# Mutating a minibinder against an actinomycete alpha/beta hydrolase

Target, an alpha/beta hydrolase from Actinomycetes: MTRVLLVPGRNDPLPEHWQEWLARRDPARRMVRHATPGRYVADERVAALAAALDGVTEPAVLVAHSAGCLTVALWAASCGPGPVRGALLVTPPDVDEPWTDGTSVLPALPDAPLPFPSILAASRTDPVMTYDRAEHWARRWEAELVDLGDAGHLTTTDGYGPWPLAETLIAHLSTD

Starting minibinder, 64 residues: PREPPTSEEARAIKPEFVPRARAARRSAPALAAVVDEYYPGAELDGGRVTQRTRDGEELVLELF

Here is the predicted structure of the unmutated complex.
């Protein structure tokens, strides 16, 4: 049995978001929860992911959205890989762009291969990450780049509730 | 007038709204102005727009 941890962005996902849809489909899938919606504090987010993995003895796959992708990368550099055997990184934001709230401070991202096979799924119309920048990070992390086309930022507002491609990508990561 | 929308109106997102809001993302006052134009009285926090509708529902949109 493969454990799936769903790693959300700045906010907990809306009930109709594809991460919540994935969670409802399989009891082995669990949403990582944190107390500070709308604000990204890297140490808190990394600590929440580490706590969710504490005591996990089965193989795990991480499935992250937006700022959650940054959490996975930071966790992998300081704590990982632990039981993690793969990661699906959906639409990470570009850390070199200013954040509108002005209070979020990101540490430098690890500029090195992730310690597990990874997929970076990128949108051509993402307002917070150009496709060229997504290609850059896929190369640095040695992640397989998947082109989502004109998928916006994969929010519910972009039309991403049920998202069957995510099931295919998780299965791919779960096989080795 | 600046009344909030009904739930039906809020769920029928104007096609111009998300592109205009996303184009304004680097300026908090500009983003707030676009949000207020389409969703009067809505809260904006962390790229999430929360609108209490005239019907008494709470609708949430994720801009990013």
């Amino acid at each position: 049995m493969t454990r799936v941890l769903l790693v959300p962005g700045r906010n907990d996902p809306l009930p109709e978001h594809w991460q919540e849809w994935l969670a409802r489909r399989d009891p082995a899938r669990r949403m990582v929860r944190h107390a500070t919606p709308g604000r990204y504090v890297a140490d808190e987010r990394v600590a929440a992911l580490a706590a969710a993995l504490d005591g996990v003895t089965e193989p795990a796959v991480l499935v992250a959205h937006s700022a959650g992708c940054l959490t996975v990368a930071l966790w992998a550099a300081s704590c990982g890989p632990g039981p993690v055997r793969g990661a699906l990184l959906v639409t990470p934001p570009d850390v070199d762009e200013p954040w509108t709230d002005g209070t979020s401070v990101l540490p430098a991202l690890p500029d090195a291969p992730l310690p597990f096979p990874s997929i970076l799924a990128a949108s051509r119309t993402d307002p917070v990450m150009t496709y060229d920048r997504a290609e850059h990070w896929a190369r640095r992390w040695e992640a397989e780049l998947v082109d989502l086309g004109d998928a916006g930022h994969l929010t519910t507002t972009d039309g991403y509730g049920p998202w069957p491609l995510a099931e295919t990508l998780i299965a791919h990561l779960s096989t080795d | 007038p600046r009344e909030p929308p009904t739930s039906e109106e809020a769920r029928a997102i104007k096609p111009e709204f998300v592109p205009r809001a996303r184009a304004a993302r680097r300026s908090a006052p500009a983003l707030a102005a676009v949000v207020d134009e389409y969703y009067p009285g809505a809260e904006l926090d962390g790229g999430r727009v929360t609108q209490r509708t005239r019907d008494g529902e709470e609708l949430v949109l994720e801009l990013f």

The site consists mostly of target loops, including Arg10 to Leu14, the stretch around Glu97, and Pro127 and Val128, along with Thr155 to Asp158 at the start of a helix. Binder Arg22 lies against target Pro127 and forms a salt bridge with Asp158, while binder Arg25 and Arg26 meet target Val128 and Glu97, respectively. Binder Gly46, Arg48 and Val60 line the Arg10 to Leu14 loop, and binder Glu62 reaches target Leu14, Thr155 and Thr157.

All structures here are generated by a model and all binding effects are predicted from them, with nothing measured. Each variant is compared with the parent sequence, the best design up to that point.

## D45V and T50S

With D45V and T50S, predicted binding is essentially unchanged. Binder Asp45, in the first strand, only grazes target Asn11, and the valine finds no lasting contact. Position 50, in the second strand, stays off the target as either threonine or serine. Neither mutation is kept.

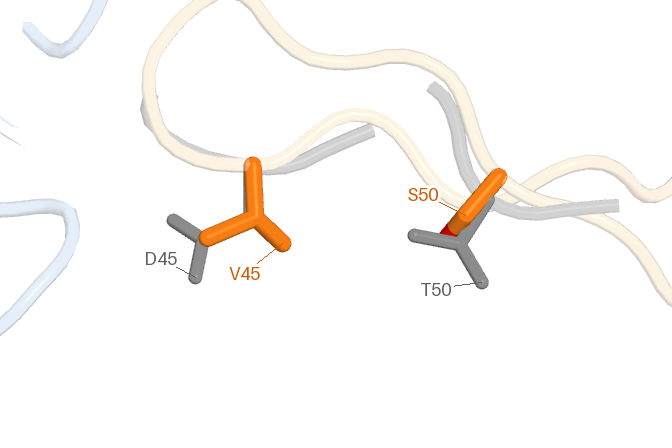
D45V and T50S, with old side chains in gray and new ones in orange; target residues, blue in these close-ups, are too distant to be drawn here. Each close-up shows one of several predicted models, with close polar atoms joined by dashes; a bond that most other predictions lack is treated as absent in the text.

## L61Q and E62R

L61Q and E62R are predicted to destabilize the complex severely, and the variant cannot be placed reliably. In the parent's third strand, Leu61 just brushes target Thr157, whereas Glu62 rests on target Leu14 and Thr155 and hydrogen-bonds through its backbone to Thr155 and Thr157. Reversing the charge at the more engaged position is the likelier cause, though the pair does not prove it. Both are discarded.

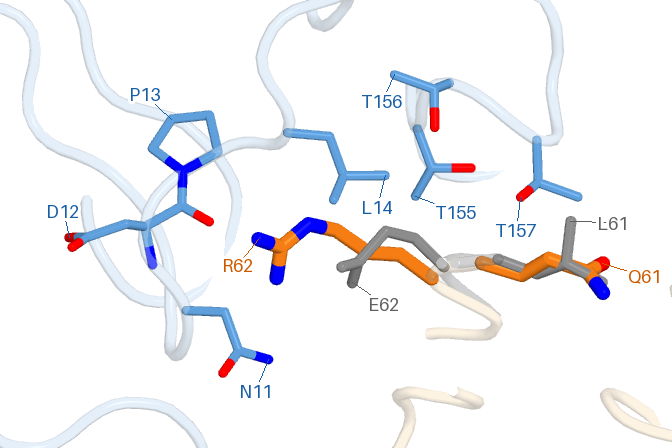
E62R and L61Q laid onto the parent's pose, near target Asn11 to Leu14 and Thr155 to Thr157.

## R25H and S27D

The variant carrying R25H and S27D comes out far ahead in the prediction. In this binder loop, Arg25 lies on target Val128, while the shorter histidine only skims Pro127 and Val128. Position 27 has no stable contact before or after, and binder Arg26 now also packs against target Glu97. These small shifts do not explain so large a gain, and neither mutation can be credited alone. Both enter the parent sequence.

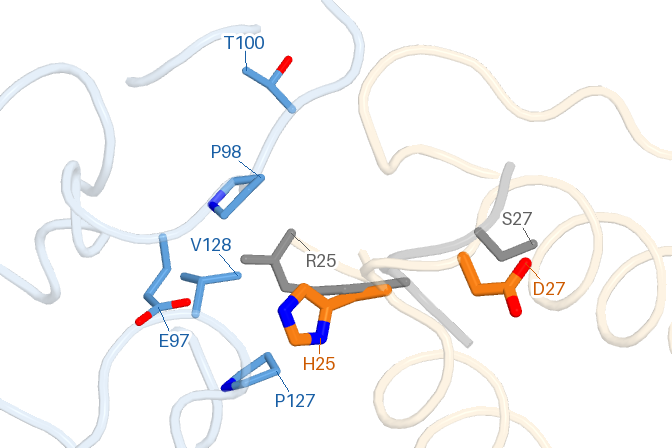
R25H and S27D with target Glu97, Pro98, Thr100, Pro127 and Val128.

## R26H and A28L

Computed binding goes down with R26H and A28L. Binder Arg26 packs and forms a salt bridge with target Glu97, but the shorter, mostly neutral histidine merely grazes Pro98 and Thr100. In the second helix, Leu28 loses the faint touch that alanine has with target Asp101. Either the missing charge pair or the added bulk could be responsible, and the parent stays.

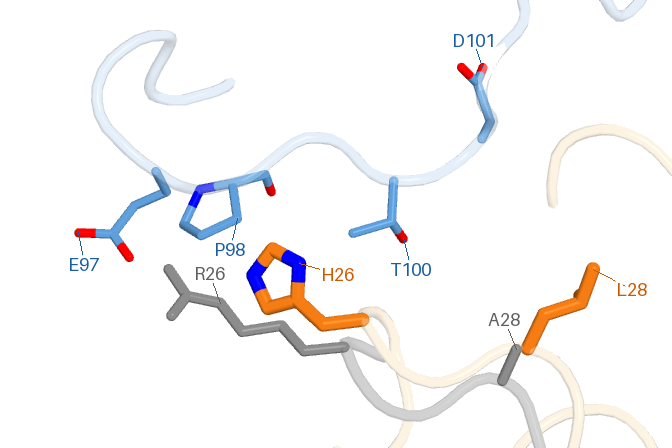
R26H and A28L beside target Glu97, Pro98, Thr100 and Asp101.

## D45V

For D45V alone, predicted binding is stronger. Binder Asp45 has no persistent contact in this parent, whereas Val45 packs against target Gly38 and makes a backbone hydrogen bond to Asn11. Valine favors strands and can cover the exposed backbone of a glycine, which may help seat this edge. The earlier neutral variant had both T50S and a different parent, so either could account for the difference. Val45 is carried forward.

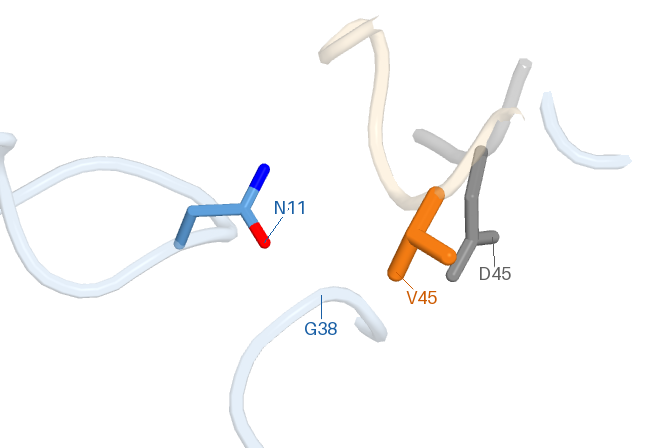
D45V next to target Asn11 and Gly38.

## A28P and V60F

A28P with V60F runs about level with the parent in the prediction. Binder position 28 brushes target Thr100 as alanine or proline, and position 60 sits on target Leu14 as valine or phenylalanine. Binder Glu62 gains a hydrogen bond to target Thr156, but neither this nor the larger ring brings an evident net benefit. The parent is retained.

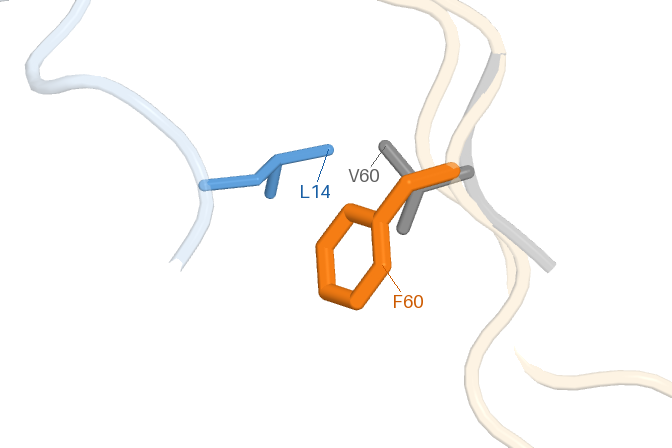
V60F against target Leu14.

## R26H

On its own, R26H leaves computed binding about where it was. The histidine still packs on target Glu97, with a hydrogen bond replacing the salt bridge, while binder Gly46 loses its backbone bond to target Arg10. The charge pair therefore looks dispensable. That points toward Leu28 in the earlier double mutant, although the parent has since changed. Arg26 stays.

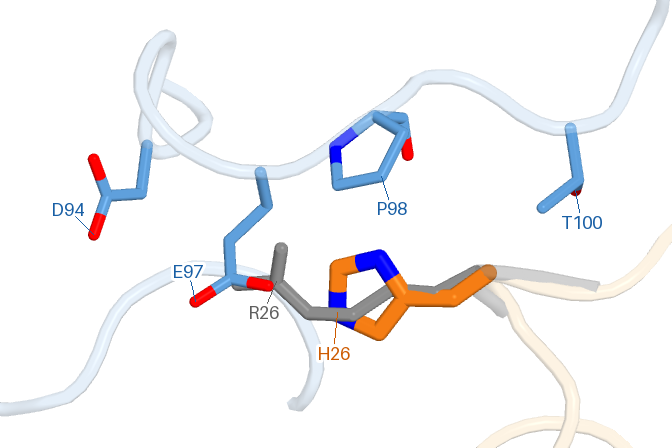
R26H with target Asp94, Glu97, Pro98 and Thr100.

## R48W

R48W is predicted to destabilize the complex. From the second strand, binder Arg48 lies along target Asn11 and Leu14 and hydrogen-bonds to the backbone of Asp12. Tryptophan keeps the packing and extends it to Pro13, but loses that bond. Binder Glu62 also picks up contacts with target Thr156. A flexible donor that reaches the loop's backbone seems more valuable than extra aromatic surface, and Arg48 remains.

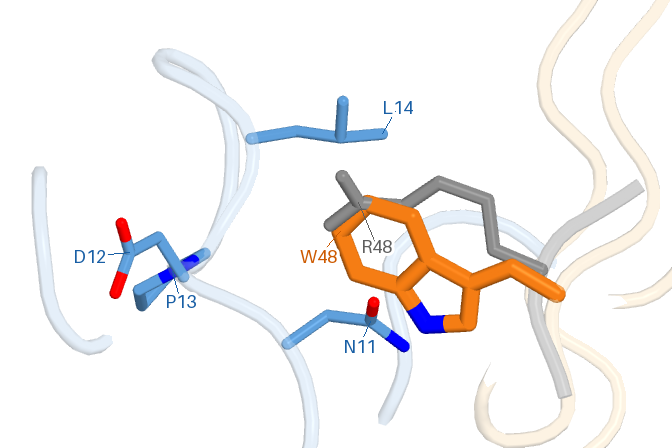
R48W along target Asn11, Asp12, Pro13 and Leu14.

## R22Y and L61E

Predicted binding is much weaker with R22Y and L61E. In the first helix, Tyr22 still packs on target Pro127, but the salt bridge to Asp158 becomes a neutral hydrogen bond. Binder Glu61 gains a hydrogen bond to target Thr157. Elsewhere, binder Val45 leaves target Gly38, binder Glu62 leaves target Leu14, and binder Phe64 moves from target Pro127 to His153. Removing a positive charge and adding a negative one near Asp158 may unsettle the fit. Both mutations are dropped.

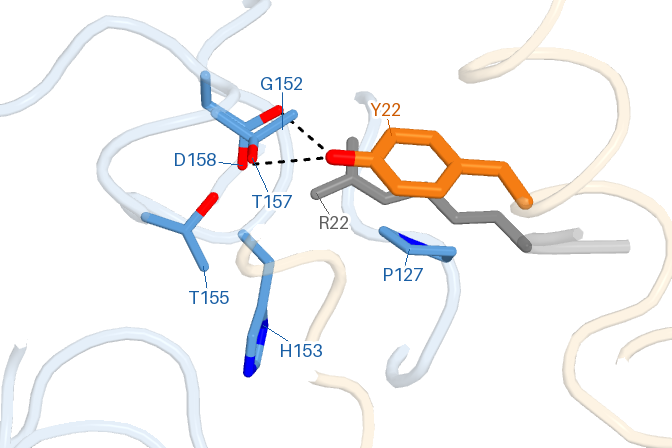
R22Y among target Pro127, His153, Thr155, Thr157 and Asp158.

## V45Q

V45Q comes out behind in the prediction. Binder Gln45 keeps neither the packing on target Gly38 nor the backbone bond to Asn11. Like the original aspartate, it is polar and fails to engage, suggesting that a compact nonpolar side chain helps position the backbone here. Val45 is kept.

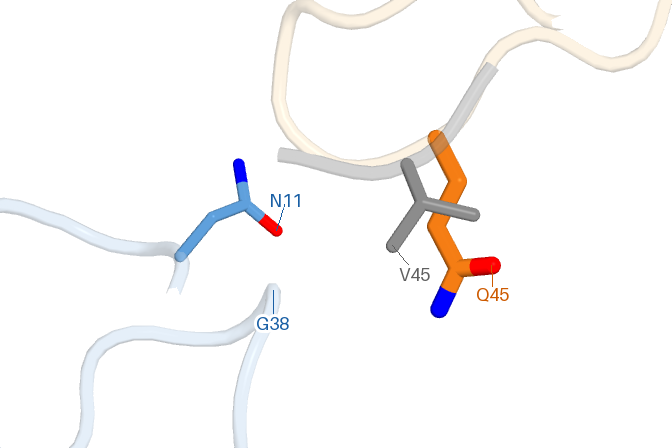
V45Q near target Asn11 and Gly38.

## E62G

Computed binding falls steeply with E62G, and no dependable bound arrangement emerges. Glycine removes the binder side chain that rests on target Leu14 and Thr155. It could in principle keep the backbone bonds to Thr155 and Thr157, but its flexibility probably loosens the strand that presents them. This single mutation shows how much the model depends on Glu62, which stays.

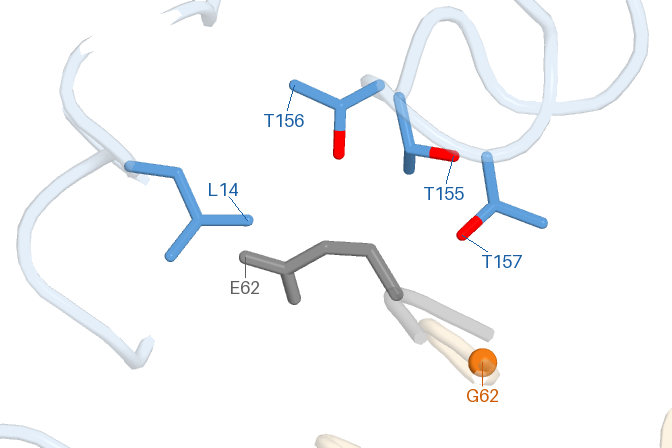
E62G laid onto the parent's pose, with target Leu14, Thr155, Thr156 and Thr157.

## G46H and E62Q

Together, G46H and E62Q put the variant far behind in the prediction. Binder Gly46 makes backbone hydrogen bonds to target Arg10 and Asn11; histidine keeps the Asn11 bond and packs on Arg10 and Gly38. Neighboring Val45 loses its contacts, and binder His25 comes off target Val128. Binder Gln62 preserves the threonine contacts but leaves target Leu14. Crowding at 46, lost charge at 62, or both may be responsible, and neither mutation is kept.

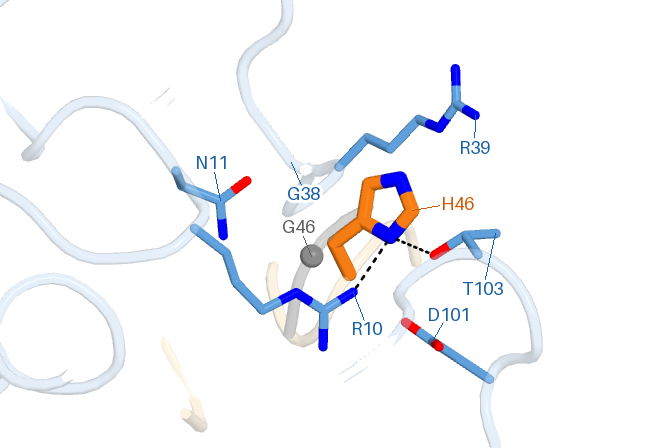
G46H with target Arg10, Asn11, Gly38, Arg39, Asp101 and Thr103.

## H25W and L61T

H25W and L61T are predicted to stabilize the complex. In this parent, binder His25 packs on target Val128 and hydrogen-bonds to the backbone of Pro127. Tryptophan, which also has a ring NH, preserves both and reaches target Trp99. Binder Thr61 only grazes target Thr157, as leucine does. Binder Arg26 trades target Glu97 for a bond to the backbone of Asp94, and binder Ala28 settles against target Asp101. The larger ring is a plausible source of the gain, though it is not tested alone. Both mutations join the parent sequence.

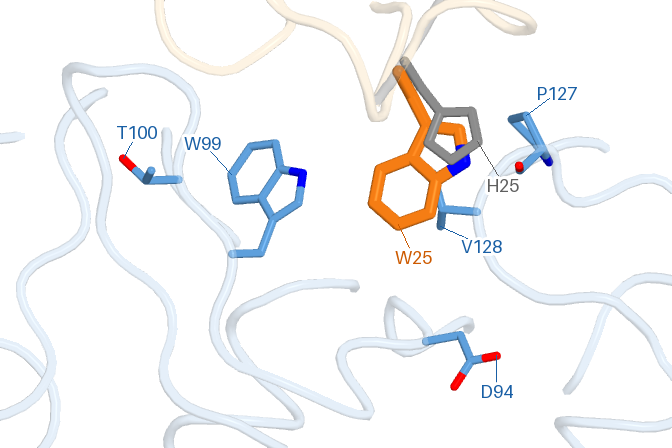
H25W among target Asp94, Trp99, Thr100, Pro127 and Val128.

## R22Y and V60L

With R22Y and V60L, predicted binding is far weaker and the binder's placement becomes uncertain. Binder Val60 only lightly touches target Leu14 and Thr157, whereas tyrosine at 22 cannot form the salt bridge to target Asp158. Both R22Y variants fare badly, and position 60 earlier accepts phenylalanine, so the lost arginine is the main suspect. The parent is unchanged.

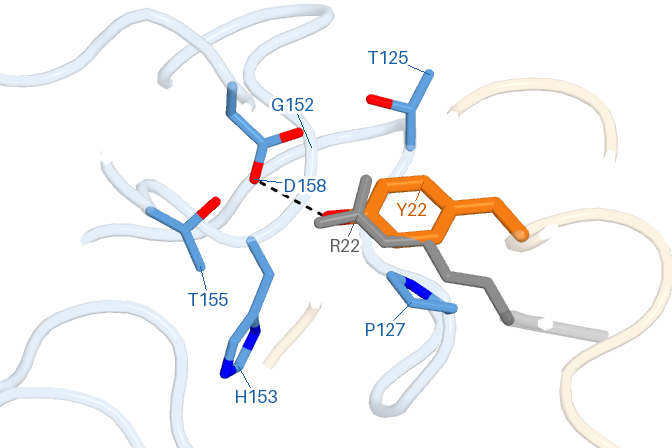
R22Y with target Thr125, Pro127, His153, Thr155 and Asp158.

## V18G and L63M

V18G and L63M send computed binding sharply down, leaving no trustworthy model of the complex. Binder Val18 only skims target Thr157, and binder Leu63 is just as marginal at target His153, so direct contacts explain little. Glycine may weaken the first helix, which carries Arg22, but methionine could also contribute. Neither is adopted.

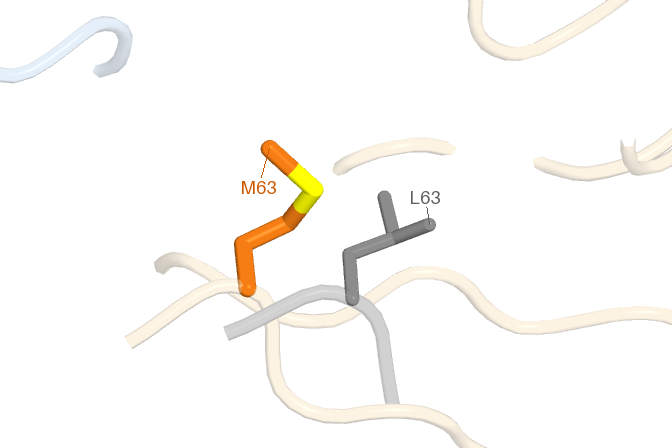
L63M, with no target residue near enough to be drawn.

## L63F

L63F is predicted to destabilize the complex greatly. This loop residue near the binder's end swaps a slight touch on target His153 for one on Thr157. Binder Lys14 and Val18 also engage Thr157, while binder Arg22 and Trp25 lose their contacts with target Pro127, and binder Arg26 loses its bond to target Asp94. The bulkier ring appears to shift the binder indirectly, away from its anchors. Leu63 stays.

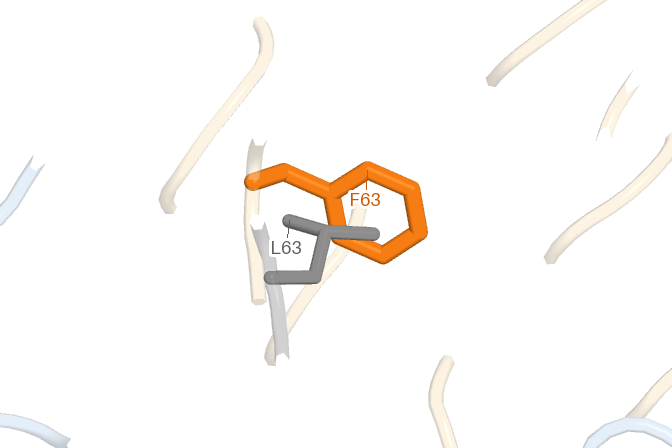
L63F, shown without target residues because none lies close enough.

## The resulting design

Best sequence overall: PREPPTSEEARAIKPEFVPRARAAWRDAPALAAVVDEYYPGAELVGGRVTQRTRDGEELVTELF

It differs from the start by R25W, S27D, D45V and L61T. Its predicted binding is much stronger, and the interface is modelled with confidence.

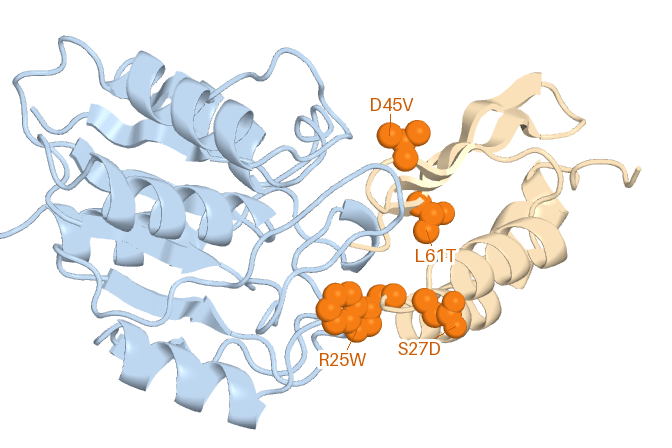
The whole final complex, with the target in pale blue, the binder in pale orange and side chains that differ from the start as orange spheres.

## What this target wants from a binder

Around target Pro127, the predictions favor a positive side chain at binder position 22 to pair with Asp158, and an aromatic hydrogen-bond donor at 25, where tryptophan spans Trp99 and Val128. Binder Phe64 also covers Val128. Along the Arg10 to Leu14 loop, they favor compact, nonpolar valine at 45 and arginine at 48 to reach the target's backbone, with glycine retained at 46. Glutamate is preferred at 62, packing on target Leu14 and Thr155 while its backbone bonds to Thr155 and Thr157.

Binder positions 26 and 60 look more tolerant. The predictions argue against glutamine or aspartate at 45, tryptophan at 48, glycine at 62 and phenylalanine at 63. Tyrosine at 22, histidine at 46, leucine at 28, glycine at 18 and other replacements at 62 are also suspect, though each is tested only in a pair. Added contacts often fail to improve predicted binding, especially when the polar anchors are lost along the way.